The target is an HTH hxlR-type domain-containing protein.

Target sequence: MGSDVDFPRDGVPLSDQVRRGELLSADCPSREVLKHVTSRWGVLVLMVLLDQTCRFSDLRRKVDGVSEKMLAQTLQWLVADGFVIRTAYEEVPPHVDYRLTPLGEEVARQVTSLADWIEVNLSRILSARVLEA

Starting nanobody, numbered sequentially along the chain: AVQLQASGGGFVQPGGSLRLSCAASGFTDNDLTMNWFRQAPGKEREFVSEIWLIGGTTYYADSVKGRFTISRDNSKNTVYLQMNSLRAEDTATYYCAKFVLDRSTGISTSYWGQGTQVTVSS

Backbone model:
Amino acid sequence: MGSDVDFPRDGVPLSDQVRRGELLSADCPSREVLKHVTSRWGVLVLMVLLDQTCRFSDLRRKVDGVSEKMLAQTLQWLVADGFVIRTAYEEVPPHVDYRLTPLGEEVARQVTSLADWIEVNLSRILSARVLEA
Amino acid sequence: AVQLQASGGGFVQPGGSLRLSCAASGFTDNDLTMNWFRQAPGKEREFVSEIWLIGGTTYYADSVKGRFTISRDNSKNTVYLQMNSLRAEDTATYYCAKFVLDRSTGISTSYWGQGTQVTVSS
Repeated sequence: MGSDVDFPRDGVPLSDQVRRGELLSADCPSREVLKHVTSRWGVLVLMVLLDQTCRFSDLRRKVDGVSEKMLAQTLQWLVADGFVIRTAYEEVPPHVDYRLTPLGEEVARQVTSLADWIEVNLSRILSARVLEA
Repeated sequence: AVQLQASGGGFVQPGGSLRLSCAASGFTDNDLTMNWFRQAPGKEREFVSEIWLIGGTTYYADSVKGRFTISRDNSKNTVYLQMNSLRAEDTATYYCAKFVLDRSTGISTSYWGQGTQVTVSS
């Protein structure tokens, strides 16, 4: 399937849904960003930082179960994507904190909406599960 | 050296207003934010307000929200803090700061100007 980057879905012509068709392509750069913000630790880091600026140790404490290595990697991805900013302050001793950029707040709100929907609908989801699948 | 020059402080009665200015020598694409901080004698410096230089998004400390407004004049490399409904607890030295991204490390660092005194007293 897939002539000429033609990737029809849901009855909507490709020309009307170019951006959504781009996400389904293996070459779409949006896939890396989507991976980062929907990753196990990415979701939780974004939600915590939406509430407050944190030092690395605060994030380790608030995101139960994350290793230092996985937290550092997650933060590196989110910083590189422009969603999180790492700031070093001129103090003695100097400290570094992490917070959301304005763009990071936008994506964190989207991720939080998804998490909220799951929580509200959890009983329906558990009732619909197909155990063999 | 990166130089920021804050001005506009003074003596004002409670309920009064002041407008602070922070003039920068210039901005580059790596300049992320301009901020206002304040420090009262014997206290730690605290965040007051921030403006993102691209996009213009603003942030405020809860203690000043609704009373203070940060703004920018793009043509003059100047950031302002309009302070209304001033209270005695707003008495402090006000500092402006610029936060600059080092794209090779991904770390933002701050550069500070000299402060301007704001005194709110009856």

All structures and binding effects here are computed rather than measured, so they may be mistaken.

Round 1 is S108T, and predicted binding is about unchanged. In CDR3, S108 rests against target I85 and forms backbone-to-backbone hydrogen bonds with target R86 and A88. Threonine keeps the same contacts with this strand, and the working design retains serine.

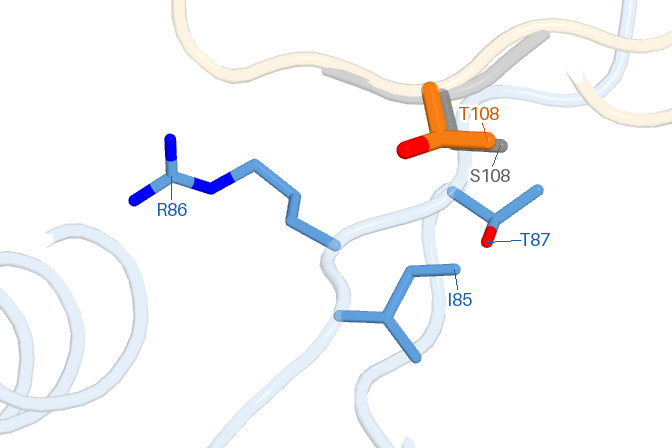
S108T beside target I85, R86 and T87, with the old side chain gray, the new one orange and target residues blue. Throughout, dashed lines are the polar contacts of just the one model drawn; a bond that most other predictions lack is treated as absent in the text.

Round 2, W52D, underperforms badly in silico. The CDR2 tryptophan lies against target T101 and P102, while the aspartate variant cannot be placed reliably on the target. A small, charged group is probably a poor substitute for a broad ring covering proline.

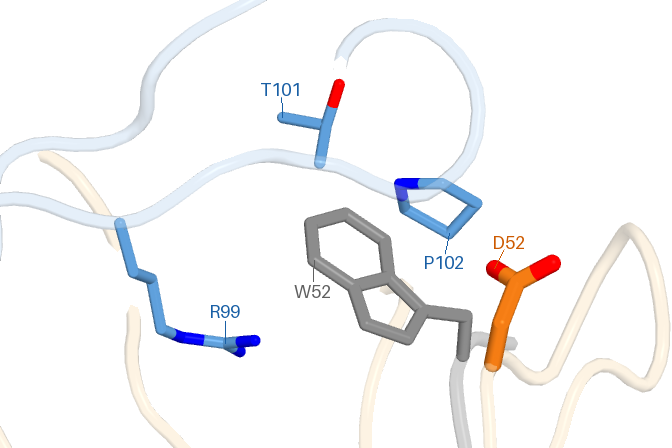
W52D laid onto the working design's pose, near target R99, T101 and P102.

With T105D in round 3, predicted binding is much weaker. Binder T105 in CDR3 only grazes target R86, and the variant has no dependable pose. An acid near arginine might sound attractive, and the contacts do not explain the loss.

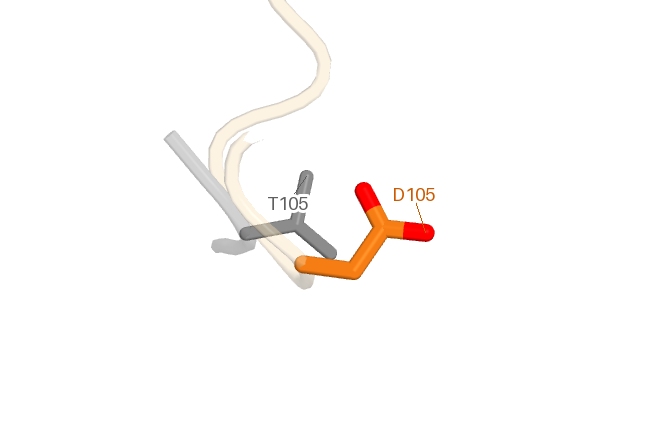
T105D laid onto the working design's pose, with no target residue close enough to draw.

Round 4 tries G106L, which outperforms the working design in silico. Glycine at this CDR3 position hardly reaches target V79 and R86, whereas leucine settles against V79 and A80 on a target helix. The gain likely comes from covering a nonpolar patch that glycine, with no side chain, leaves open. G106L is carried forward.

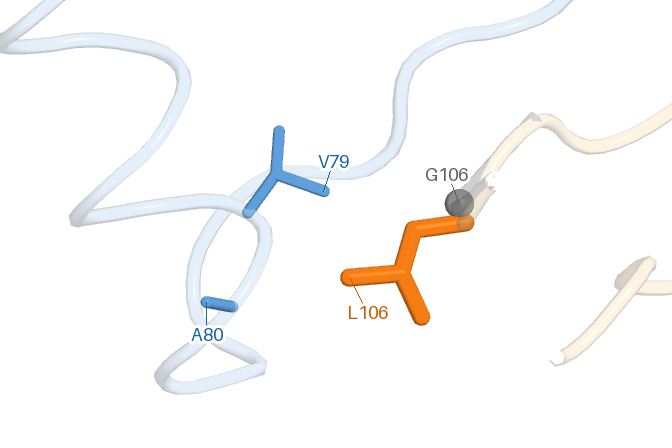
G106L beside target V79 and A80.

Round 5, F99T, leaves predicted binding about level. Binder F99 in CDR3 leans on target T87 and Y89, while threonine merely brushes target I85. The aromatic packing seems dispensable, but the swap brings no gain and F99 stays.

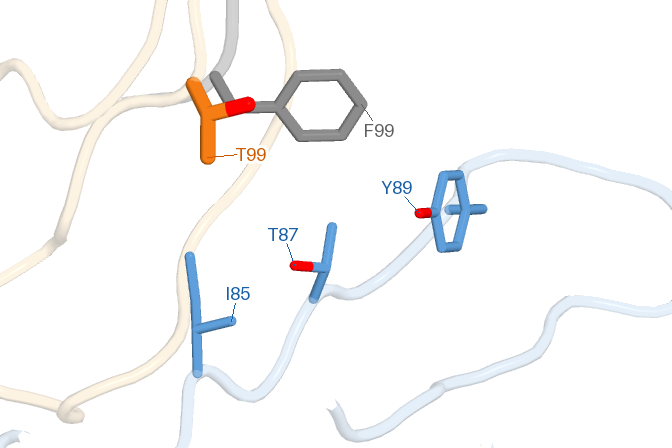
F99T with target I85, T87 and Y89.

In round 6, F99E makes predicted binding far weaker. The ring that met target T87 and Y89 is gone, and no convincing complex emerges. Since threonine is tolerated, losing the ring is unlikely to be the whole cause. The cost may lie in pulling a carboxylate partly out of water.

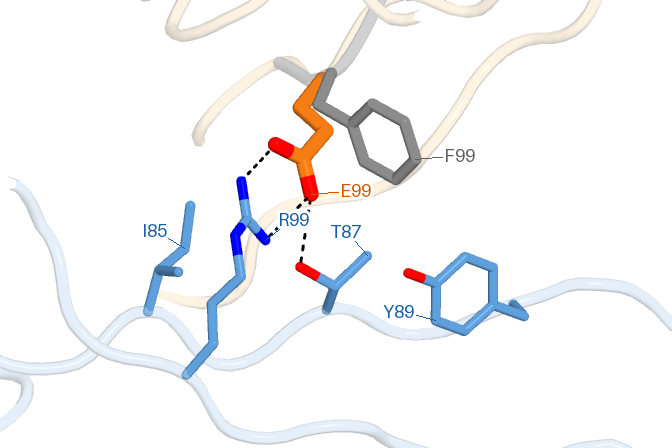
F99E with target I85, T87, Y89 and R99.

Round 7 brings S108V, and it underperforms in silico. In the working design, serine now touches target T87 as well as I85. Valine keeps both contacts and the backbone bonds to target R86 and A88, and binder W52 gains contact with I85. The missing hydroxyl may matter, though the contacts do not account for the decline.

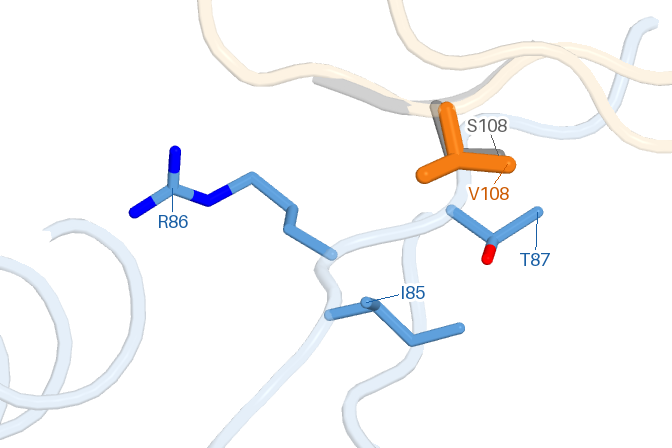
S108V against target I85, R86 and T87.

Round 8 is E50R, with much weaker predicted binding. E50 in CDR2 forms a salt bridge with target R99, and the variant finds no reliable binding position. Reversing the charge presumably turns attraction into repulsion while adding bulk.

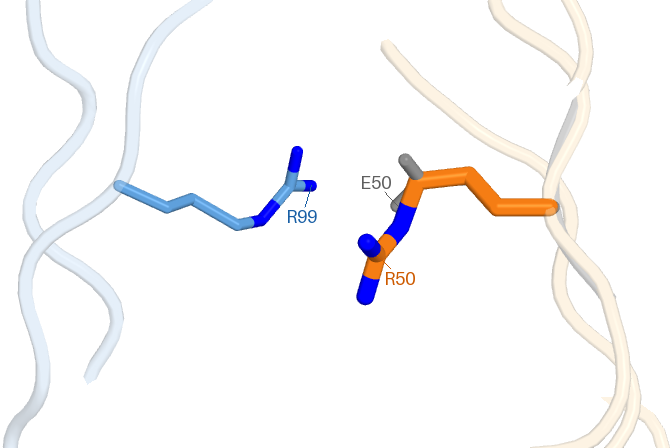
E50R superimposed on the working design's pose, beside target R99.

S108Q, in round 9, underperforms by a wide margin in silico. Serine fits next to target I85 and T87, where the two backbones pair, but with glutamine the docking is uncertain. Paired backbones must sit close together, so a longer side chain may lack room.

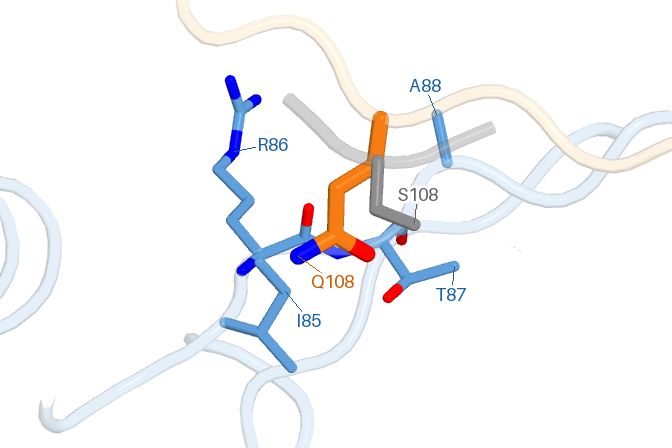
S108Q superimposed on the working design's pose, along target I85, R86, T87 and A88.

Round 10 tests E50D, and predicted binding is far weaker. Aspartate keeps the negative charge, yet no trustworthy pose results. It is one methylene shorter than glutamate, which suggests that the salt bridge to target R99 depends on reach as well as charge.

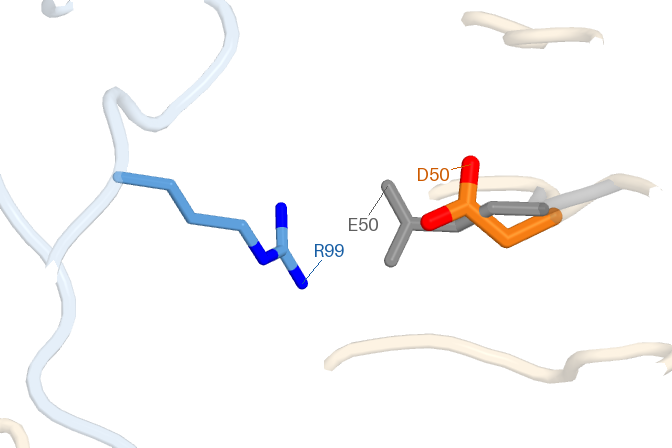
E50D laid onto the working design's pose, near target R99.

In round 11, L101P underperforms heavily in silico. Binder L101 only skims target I85, so there is little direct contact to lose, yet the variant cannot be docked with confidence. Proline restricts the backbone and removes an amide hydrogen, which could distort CDR3 at this point.

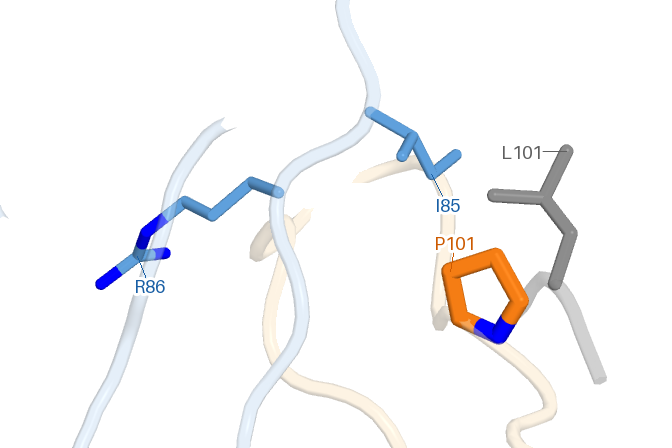
L101P overlaid on the working design's pose, with target I85 and R86.

Round 12, F99R, performs about the same in silico. Arginine trades the ring's contacts with target T87 and Y89 for packing against I85, and sits near the like charge of target R99. Binder S108 also gains a hydrogen bond to the backbone of target R86. These gains and costs may cancel, and the working design keeps phenylalanine.

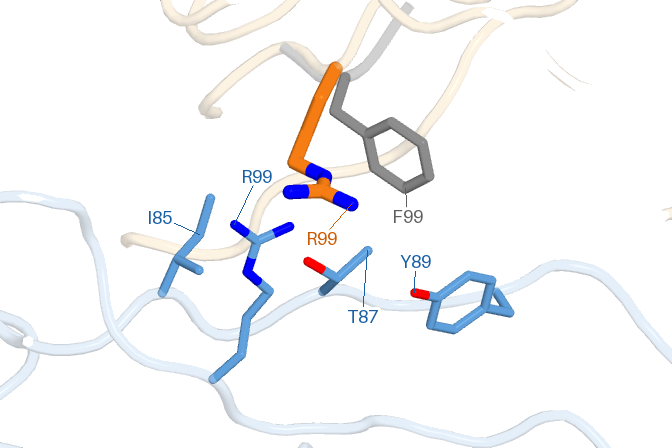
F99R among target I85, T87, Y89 and R99.

Round 13 returns to S108T, and predicted binding is stronger. Threonine holds on to target I85 and the backbone bonds with R86 and A88, but drops serine's contact with T87, so the contacts offer no clear explanation. Threonine combines a hydroxyl, which valine lacks, with a branched shape that favors strands, and that may suit this backbone pairing. The same swap is neutral in round 1, where the only difference is glycine at 106, so its benefit appears to depend on binder L106. S108T joins the working design.

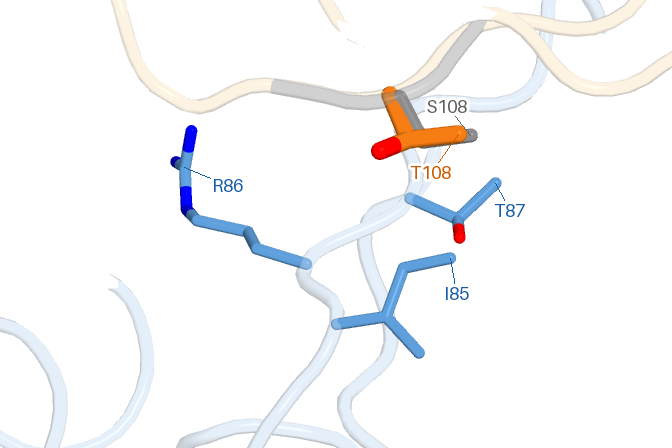
S108T next to target I85, R86 and T87.

Round 14's swap, T33N, gives much weaker predicted binding. T33 in CDR1 makes only marginal contact with target R99, and the asparagine variant has no well-defined placement. So slight a contact leaves the large loss unexplained.

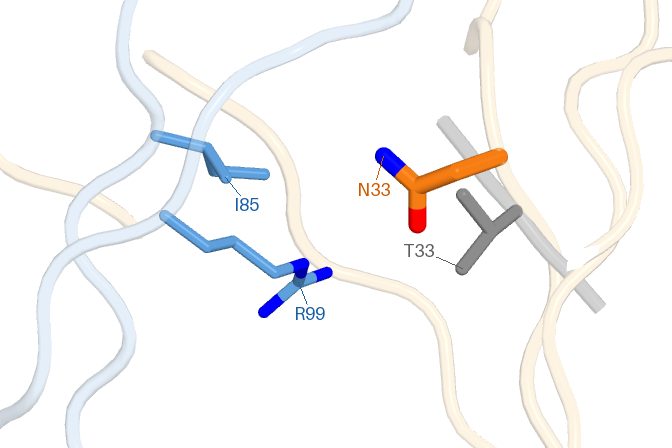
T33N near target I85 and R99.

L106V in round 15 underperforms sharply in silico. Leucine covers target V79 and A80, while valine yields no credible complex. Valine is also nonpolar, but it is shorter and branches next to the backbone, so it may miss the helix or strain the loop.

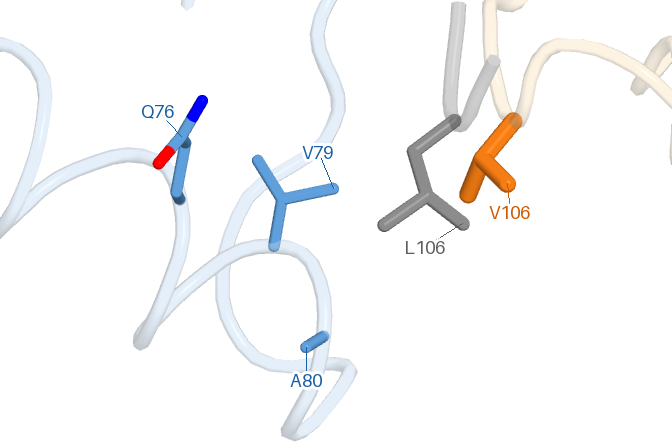
L106V facing target Q76, V79 and A80.

Round 16 is L106W, and predicted binding is far weaker. Leucine's fit against target V79 and A80 gives way to an uncertain pose, perhaps because the indole is too bulky. Together with valine, this suggests that shape matters here as well as hydrophobicity.

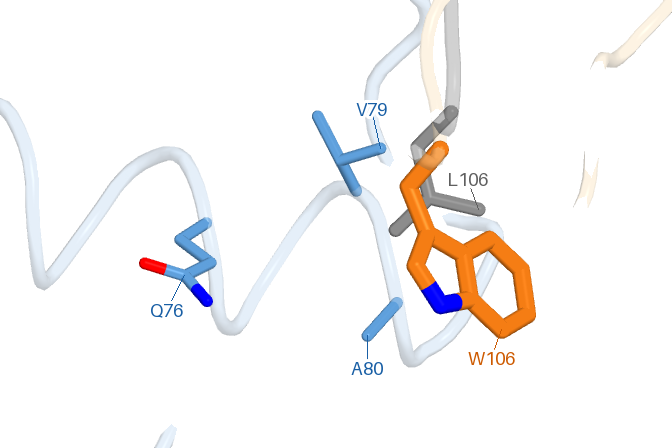
L106W facing target Q76, V79 and A80.

In round 17, S110P outperforms the working design in silico. Serine at this CDR3 position scarcely meets target A88, whereas proline sits against target Y89. Proline rings often pack well on aromatics, and the restricted backbone may also steady the loop just beyond the paired segment. S110P is kept.

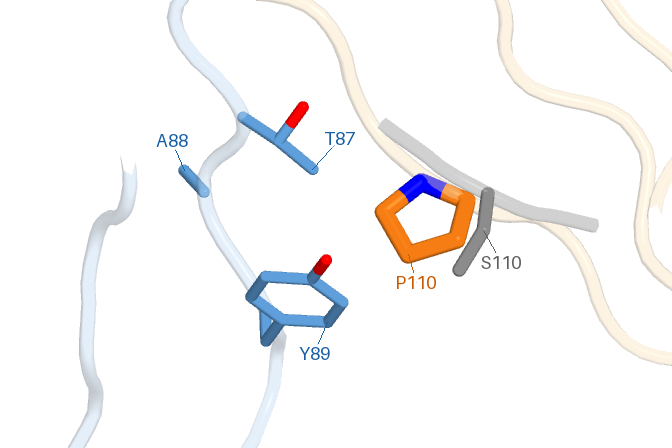
S110P beside target T87, A88 and Y89.

The best variant of the series is G106L/S108T/S110P. Its predicted binding is much stronger than the starting nanobody's, and its interface is modelled with moderate confidence.

Final sequence: AVQLQASGGGFVQPGGSLRLSCAASGFTDNDLTMNWFRQAPGKEREFVSEIWLIGGTTYYADSVKGRFTISRDNSKNTVYLQMNSLRAEDTATYYCAKFVLDRSTLITTPYWGQGTQVTVSS

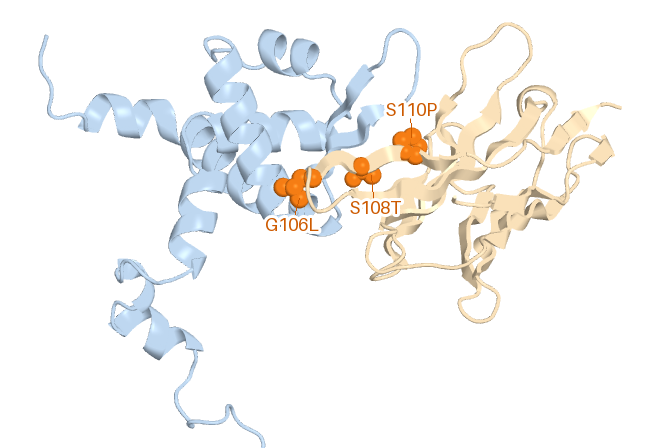
The whole final complex, with the target pale blue, the binder pale orange and the G106L/S108T/S110P side chains as orange spheres.

For this target, the predictions favor a CDR3 that pairs its backbone with target R86 and A88 and packs on either side. That means leucine at 106 for target V79 and A80, threonine at 108 (alongside L106) for target I85, and proline at 110 for target Y89. In CDR2, they favor glutamate at 50 to reach target R99, and tryptophan at 52 over target I85, T101 and P102. Binder T57 also rests on target P102 and binder Y59 hydrogen bonds to target E105, though neither is varied here.

Binder position 99 is more permissive, accepting phenylalanine, threonine or arginine, but not glutamate. The predictions also argue against aspartate or arginine at binder position 50, aspartate at 52, valine or tryptophan at 106, and valine or glutamine at 108. Light contact does not make a position free to change, since T33N, L101P and T105D all greatly weaken predicted binding.